Mutating a minibinder against an N-acetyltransferase domain-containing protein

The target is an N-acetyltransferase domain-containing protein, or possibly one domain of it: MFILSRLDSVPPESFQNQIRELVIHNVGDLSSVAITANNPLYPLYQYGVGMEVHQYLQALDGTRGLAVALTLALDAEAPDQLLGFALSLPAEDDEQACALAFLAVRESHRRQGIARALLGDLQARHACVELNAFANQVPWFEAMGMQVVAANGPQVLMSSTGQASGALIGRLDIAPIYQTAEVMQIHTYLLNQQGEDAMIEAEQMRDERLDELAVQAKECVRQRKTVH

The binder starts from this sequence: MIELRLKEGDKEFVITAEEEAEYFLFYVVLIRFIFPDGNFLTLEELKERGAEVEEYIDEDGNEVLDVKYGNKIARLKRIKD

Computed backbone of the complex, before any changes:
């Protein structure tokens, strides 16, 4: 059994660590880059997405100029154990609009209604919830009441109203994360371990997957729009 | 400060960062160094795969994680001021 806990501030370090662990474990599902674990670049994107989430968590104290909300799913019998979380970005000009930025559930506890509960909590609080999903995830979100709006690169923009909200939703600019000394050190390490040819191939694999996902996203939207 | 030191035979690589949150992020680099096909692994899963895992406080008060597997040695350290 699980319980939901909404947080108004930066979570205790133990929960921050468990959130980062979930993110690092699930980077391919959580990042629009859609990197796979068999790609040599995977650790670099684990770092980048992990750091993105870290910066959103630090913004919960209200000092970073971003509106961020966090809901945890906890084990009811061991409430220090994180089972999943939802990180959302409420609109600054409309409390009834928000973006779901990250939704993750521990692999051992999937198919127990945790993700449904986390999304449902947002839908109960906001008339318009927006999110981006890969095409293969769209049917699940449709079952939860989300509607397809448009293709968005490798993903599909969905909303609970069927339209983009038009609200002012502040998002972290992630480009600076990938321009840090830490990313350069990780990249240099990977280059030395893998060699130049393997790294070029890894970039090509990443780009080809993104192109495939973009085609799938456009097809997904087209099928929903042309049938009705 | 967070320091990740990776050694395989004569080759050594050192990666550093200033923020405490970097510890878990450098841990994923450690995992892939020890087990190149690894995704995220817990310390227990590292041991189950045959790595030697040791956590301790060093003489300067720094928290240290040492992981050894074959000729690979990784050290992830939280360095105090």
């Amino acid at each position: 059994m699980f319980i939901l806990s909404r947080l108004d501030s930066v979570p205790p370090e133990s929960f921050q660590n468990q959130i980062r662990e979930l993110v690092i474990h699930n980077v391919g599902d959580l990042s629009s880059v859609a990197i796979t674990a068999n790609n040599p670049l995977y650790p670099l994107y684990q770092y980048g997405v992990g750091m993105e989430v870290h910066q959103y968590l630090q913004a919960l104290d209200g000092t970073r100029g971003l509106a961020v909300a966090l809901t945890l799913a906890l084990d009811a019998e061991a409430p220090d154990q994180l089972l999943g979380f939802a990180l959302s970005l409420p609109a600054e000009d409309d409390e009834q609009a928000c973006a779901l930025a990250f939704l993750a559930v521990r692999e051992s506890h999937r198919r127990q209604g945790i993700a449904r509960a986390l999304l449902g909590d947002l839908q109960a609080r906001h008339a318009c919830v927006e999110l981006n999903a890969f095409a293969n995830q769209v049917p699940w979100f449709e079952a939860m009441g989300m509607q397809v709006v448009a293709a968005n690169g490798p993903q599909v923009l969905m909303s609970s109203t069927g339209q983009a909200s038009g609200a002012l939703i502040g998002r972290l600019d992630i480009a600076p994360i990938y321009q840090t000394a830490e990313v350069m050190q990780i990249h240099t390490y990977l280059l030395n371990q893998q060699g130049e040819d393997a790294m070029i191939e890894a970039e090509q694999m990443r780009d080809e997957r993104l192109d495939e996902l973009a085609v799938q996203a456009k097809e997904c939207v087209r099928q929903r729009k042309t049938v009705h | 400060m967070i320091e990740l030191r990776l050694k395989e035979g004569d080759k050594e690589f050192v990666i550093t960062a200033e923020e405490e949150a970097e510890y878990f992020l450098f841990y994923v680099v450690l995992i892939r160094f020890i087990f190149p096909d690894g995704n995220f692994l817990t310390l227990e899963e590292l041991k189950e795969r045959g790595a030697e895992v040791e956590e301790y406080i060093d003489e300067d008060g720094n928290e240290v994680l040492d992981v050894k597997y074959g000729n690979k040695i990784a050290r992830l350290k939280r360095i105090k001021d």

All structures and outcomes here are computed predictions, and none has been verified by measurement.

The first trial, V28S in the binder's first helix, ranks about level with the start, which remains the parent sequence. Valine rests against target I24 and Q46, whereas the smaller, polar serine only grazes them. That packing seems to contribute little in this pose.

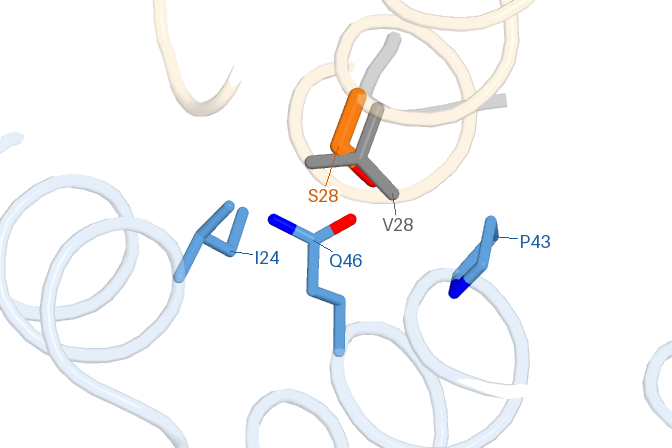
V28S beside target I24, P43 and Q46, with the old side chain gray, the new one orange and target residues blue. These views use one predicted model apiece and draw its polar contacts as dashes; the description keeps to bonds found in a majority of the models.

Next door, V29I ranks better and enters the parent sequence. Valine touches target I186 and Y189, while isoleucine settles against I186, and binder N39 gains a hydrogen bond to target H25. Isoleucine keeps valine's branch near the backbone and adds a carbon, which may fit this nonpolar patch more snugly.

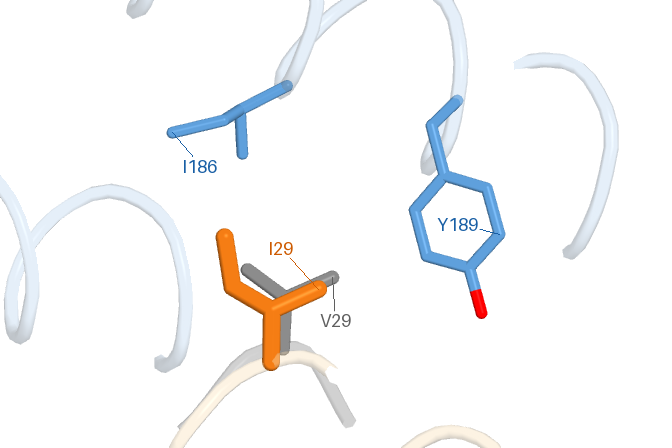
V29I with target I186 and Y189.

Combining F13R and R32K is predicted to be very harmful. In the parent, F13 on the second strand lies against target T188, Y189 and N192, while R32 on the helix meets target P43 and hydrogen-bonds to the backbone of target A37. The mutant cannot be placed reliably, so it offers no contacts to compare. Trading an aromatic ring for a charge is a plausible cost, but neither mutation is isolated.

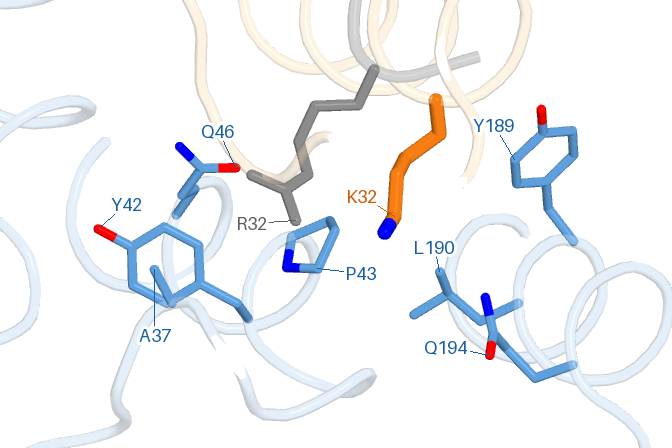
R32K with target residues including A37, Y42 and P43.

T16N with N39K ranks far worse. Binder position 16 keeps its hydrogen bond to target Q185, which uses the strand's backbone. In a binder loop, N39 hydrogen-bonds to target H25 and Q46, but the long, flexible lysine finds no lasting partner. This suggests that the loop mutation is the costlier of the two.

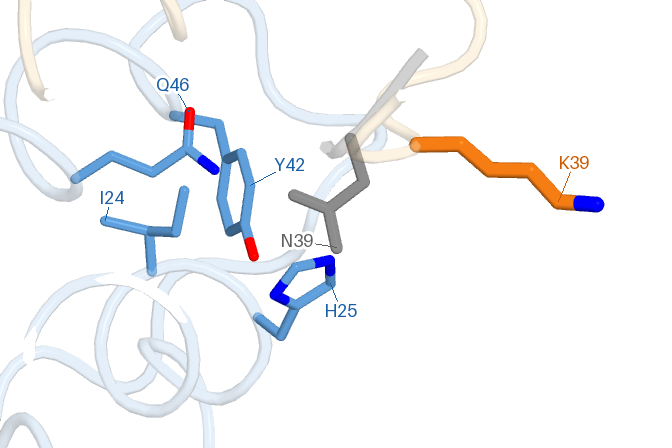
N39K near target H25, Y42 and Q46.

The pair F24L and L76M is predicted to be helpful, and both are carried forward. Leucine at helix position 24 touches target R20, E21 and I24, as phenylalanine does, and position 76 on the fifth strand makes no stable target contact either way. Binder A21 gains a backbone hydrogen bond to target R20, though binder A17 and N39 loosen from target E182 and H25, respectively. The smaller leucine may let the helix sit better, but the credit cannot be divided.

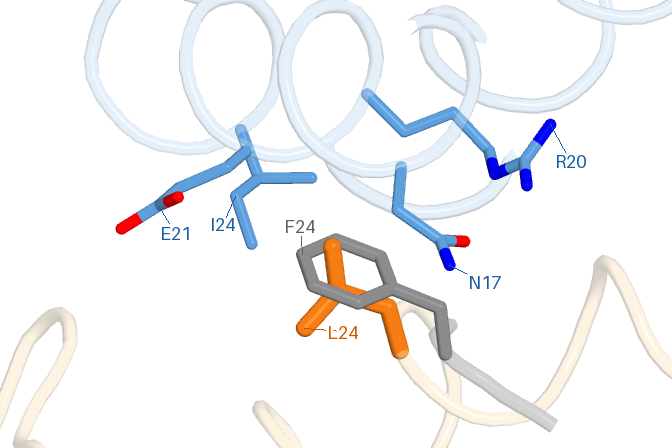
F24L among target N17, R20, E21 and I24.

With L25V and F40L, the design ranks worse. On the helix, L25 reaches target Y47, G50 and M51, whereas the shorter valine meets I24 and Y47. In the loop, F40 spans target E21, I24 and H25, and leucine retains only H25. Both mutations remove hydrophobic bulk, so either could be responsible.

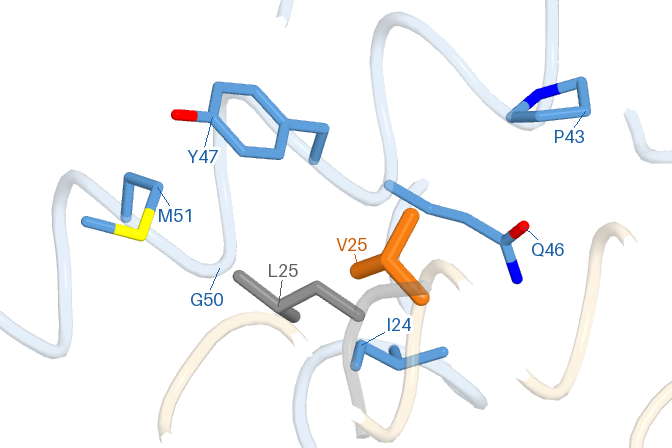
L25V with target I24, Y47, G50 and M51.

A17R together with A21D ranks far below the parent sequence. On the second strand, A17 only brushes target E182, while arginine forms a salt bridge with it and touches target M51. On the helix, aspartate hydrogen-bonds to target H54, but alanine's backbone bond to target R20 disappears. Binder E19 and E22 also lose their hydrogen bonds to target H54 and Y47. The larger, charged side chains seem to disrupt more than they add.

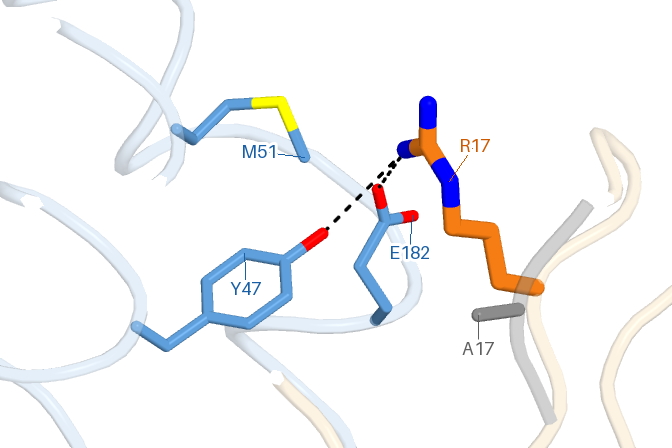
A17R near target Y47, M51 and E182.

On its own, N39S is predicted to be harmful. Asparagine hydrogen-bonds to target Q46, and serine, probably too short, holds on to nothing in the target. Since lysine also loses contact here, the loop appears to need the amide's particular reach and bonding geometry.

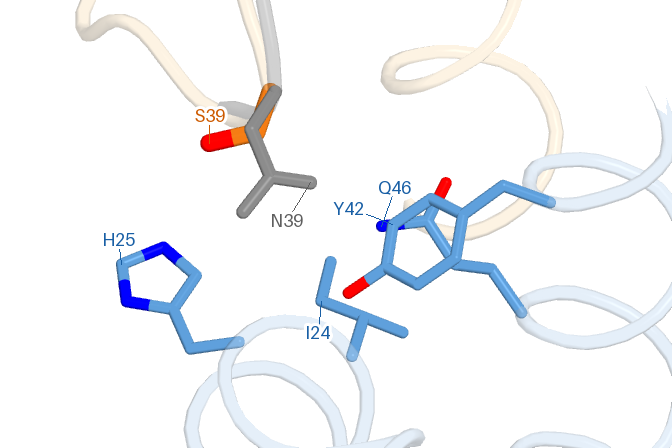
N39S beside target H25, Y42 and Q46.

Back on the helix, I29L ranks worse. Isoleucine in this parent contacts target I186 and Y189. Leucine keeps I186 but exchanges Y189 for P43, and binder N39 loses its bond to target Q46. These side chains are isomers, so the difference presumably comes from where they branch.

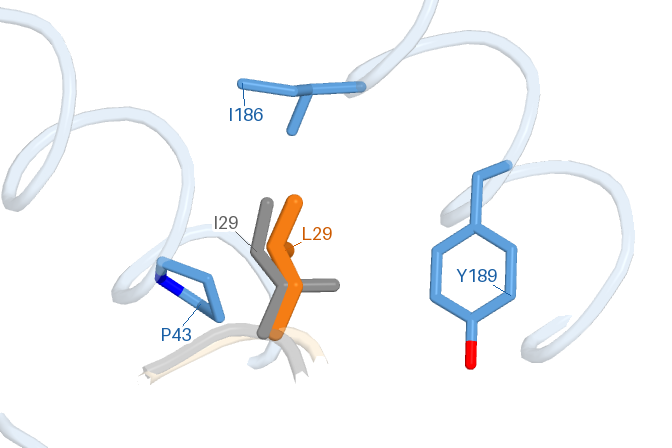
I29L with target P43, I186 and Y189.

R32P ranks far better and joins the parent sequence. Arginine bonds to the backbone of target A37 and lies against target Y42 and P43, while proline makes no persistent contact. The binder shifts: its A17 meets target E182, E20 meets M51, and A21 leaves R20 and H54 for Y47. Binder L24 now occupies the target's Y47, G50 and M51 patch, and binder L25 moves to I186. The gain probably comes from this new seating, whether prompted by proline's rigid backbone or by the removal of arginine.

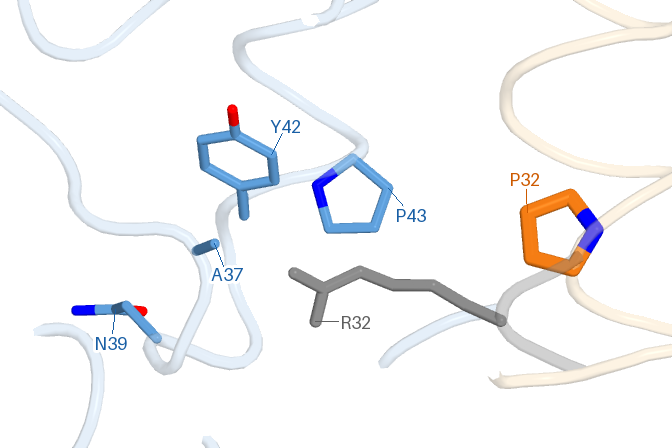
R32P near target A37, Y42 and P43.

Y23P leaves the ranking essentially unchanged and is not kept. Tyrosine hydrogen-bonds to the backbone of target N17 and leans on N17 and R20, whereas proline retains only R20. Binder Y27 and F40 pick up contacts with target N17, which may compensate.

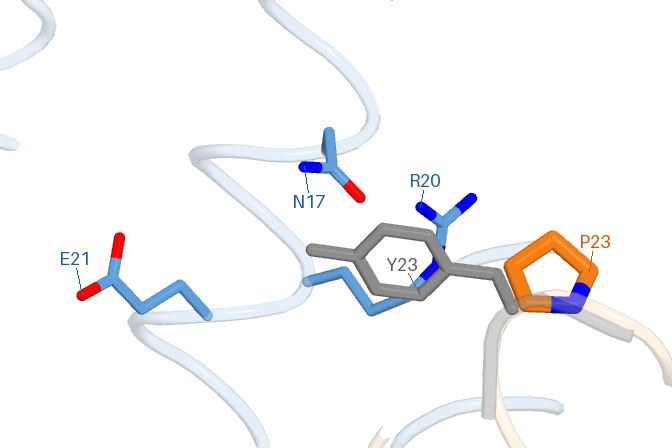
Y23P with target N17, R20 and E21.

The loop mutation E18M is predicted to be harmless but brings no gain, so the parent sequence stands. Both residues hydrogen-bond to target E182 through their backbone, which likely explains why the side chain matters so little.

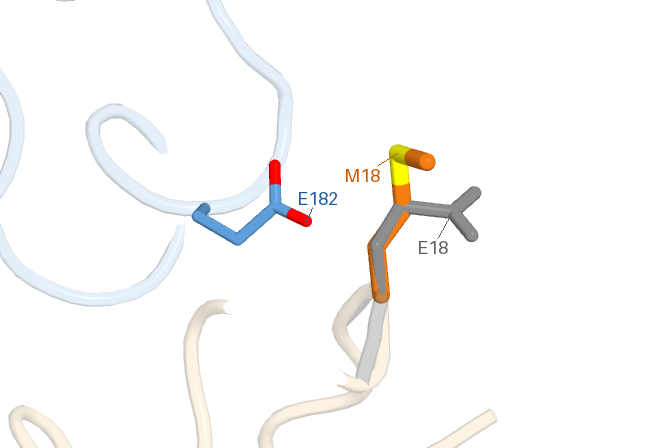
E18M beside target E182.

L24V ranks worse. Valine keeps leucine's contacts with target Y47, G50 and M51 and even adds I24, so the contacts do not explain the drop. Valine's lower preference for helices is one possible cause.

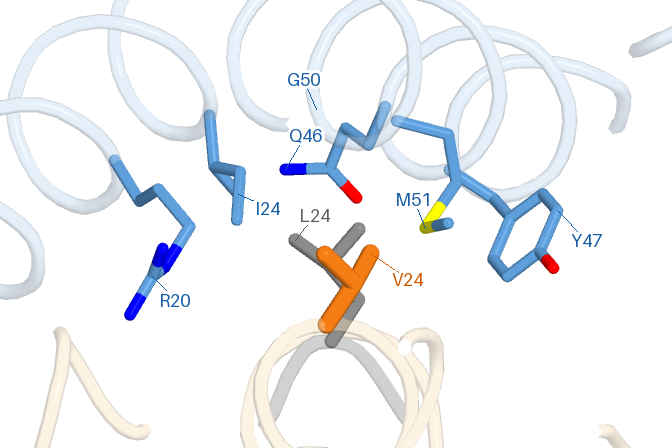
L24V among target I24, Y47, G50 and M51.

Farther along the helix, F33V is predicted to be harmful. Both side chains only skim target Y189, but binder L25 loses target I186, I29 loses Y189, and N39 loses its hydrogen bond to H25. The ring may support the interface indirectly by positioning other binder residues.

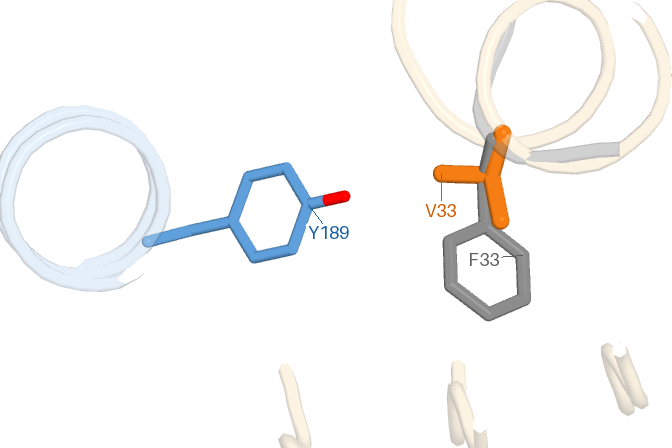
F33V near target Y189.

Pairing I15H with A21N ranks far worse. Isoleucine on the second strand lies against target Q185, while histidine contacts Y189. Alanine on the helix sits against target Y47, while asparagine hydrogen-bonds to E182. Binder E18 ends up near the similarly negative target E182, and binder F13, E20 and L25 each lose packing. The new hydrogen bond apparently cannot offset this, though neither mutation can be blamed alone.

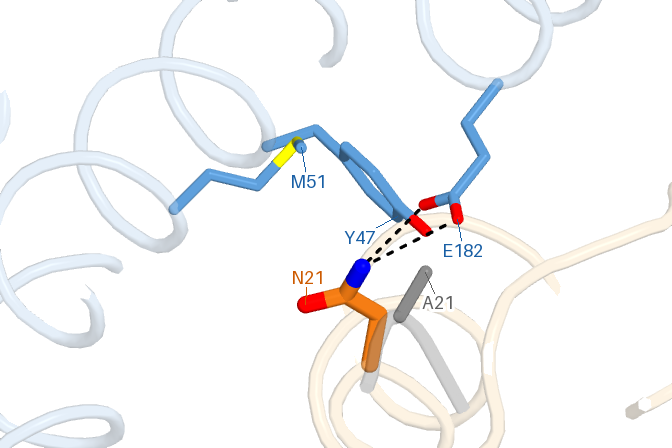
A21N with target Y47, M51 and E182.

A17R combined with V28S is predicted to be very harmful. In the parent, A17 touches target E182, and V28 touches target I24, P43 and Q46. The mutant has no dependable placement. Arginine is the natural suspect, given the earlier trials, but it is never tested alone, and serine may be less tolerable in the shifted pose.

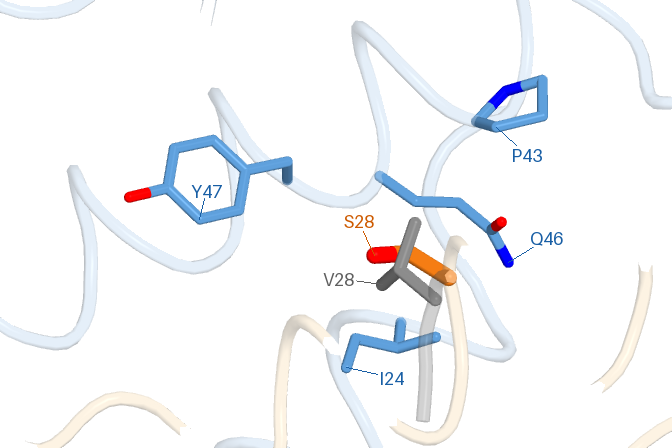
V28S among target I24, P43, Q46 and Y47.

The best design carries F24L, V29I, R32P and L76M, ranks far better than the start, and has a confidently predicted interface: MIELRLKEGDKEFVITAEEEAEYLLFYVILIPFIFPDGNFLTLEELKERGAEVEEYIDEDGNEVLDVKYGNKIARMKRIKD

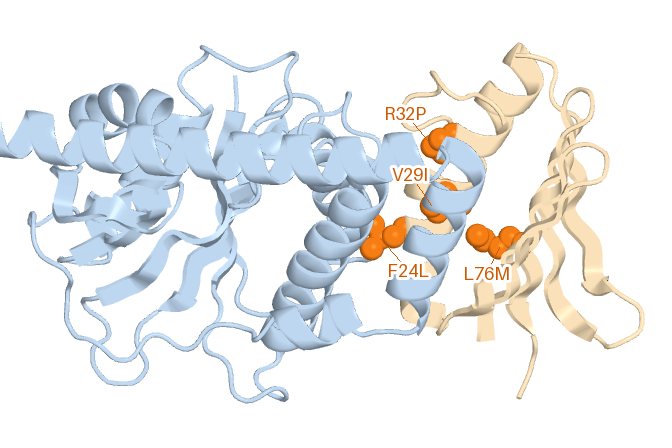
The final complex, with the target pale blue, the binder pale orange and side chains that differ from the start as orange spheres.

The predictions favor a binder helix with a closely fitted nonpolar face: A21 against target Y47, L24 across Y47, G50 and M51, L25 on I186, and I29 on I186 and Y189. Shape matters, with leucine preferred at position 24 and isoleucine at 29. Binder P32 and F33 are favored despite making little direct contact.

Beside the helix, the favored strand keeps hydrophobic F13 and I15 against the target's Q185 to Y189 stretch, a small A17, and backbone hydrogen bonds from positions 16 and neighboring 18. The loop keeps the N39 amide and F40 ring near target H25. Binder positions 18 and 23 tolerate the substitutions tried. The predictions discourage shortening L24, F33 or N39 and, on the less certain evidence of paired mutations, shrinking L25 and F40 or placing charged or polar side chains at binder positions 13, 15, 17 and 21.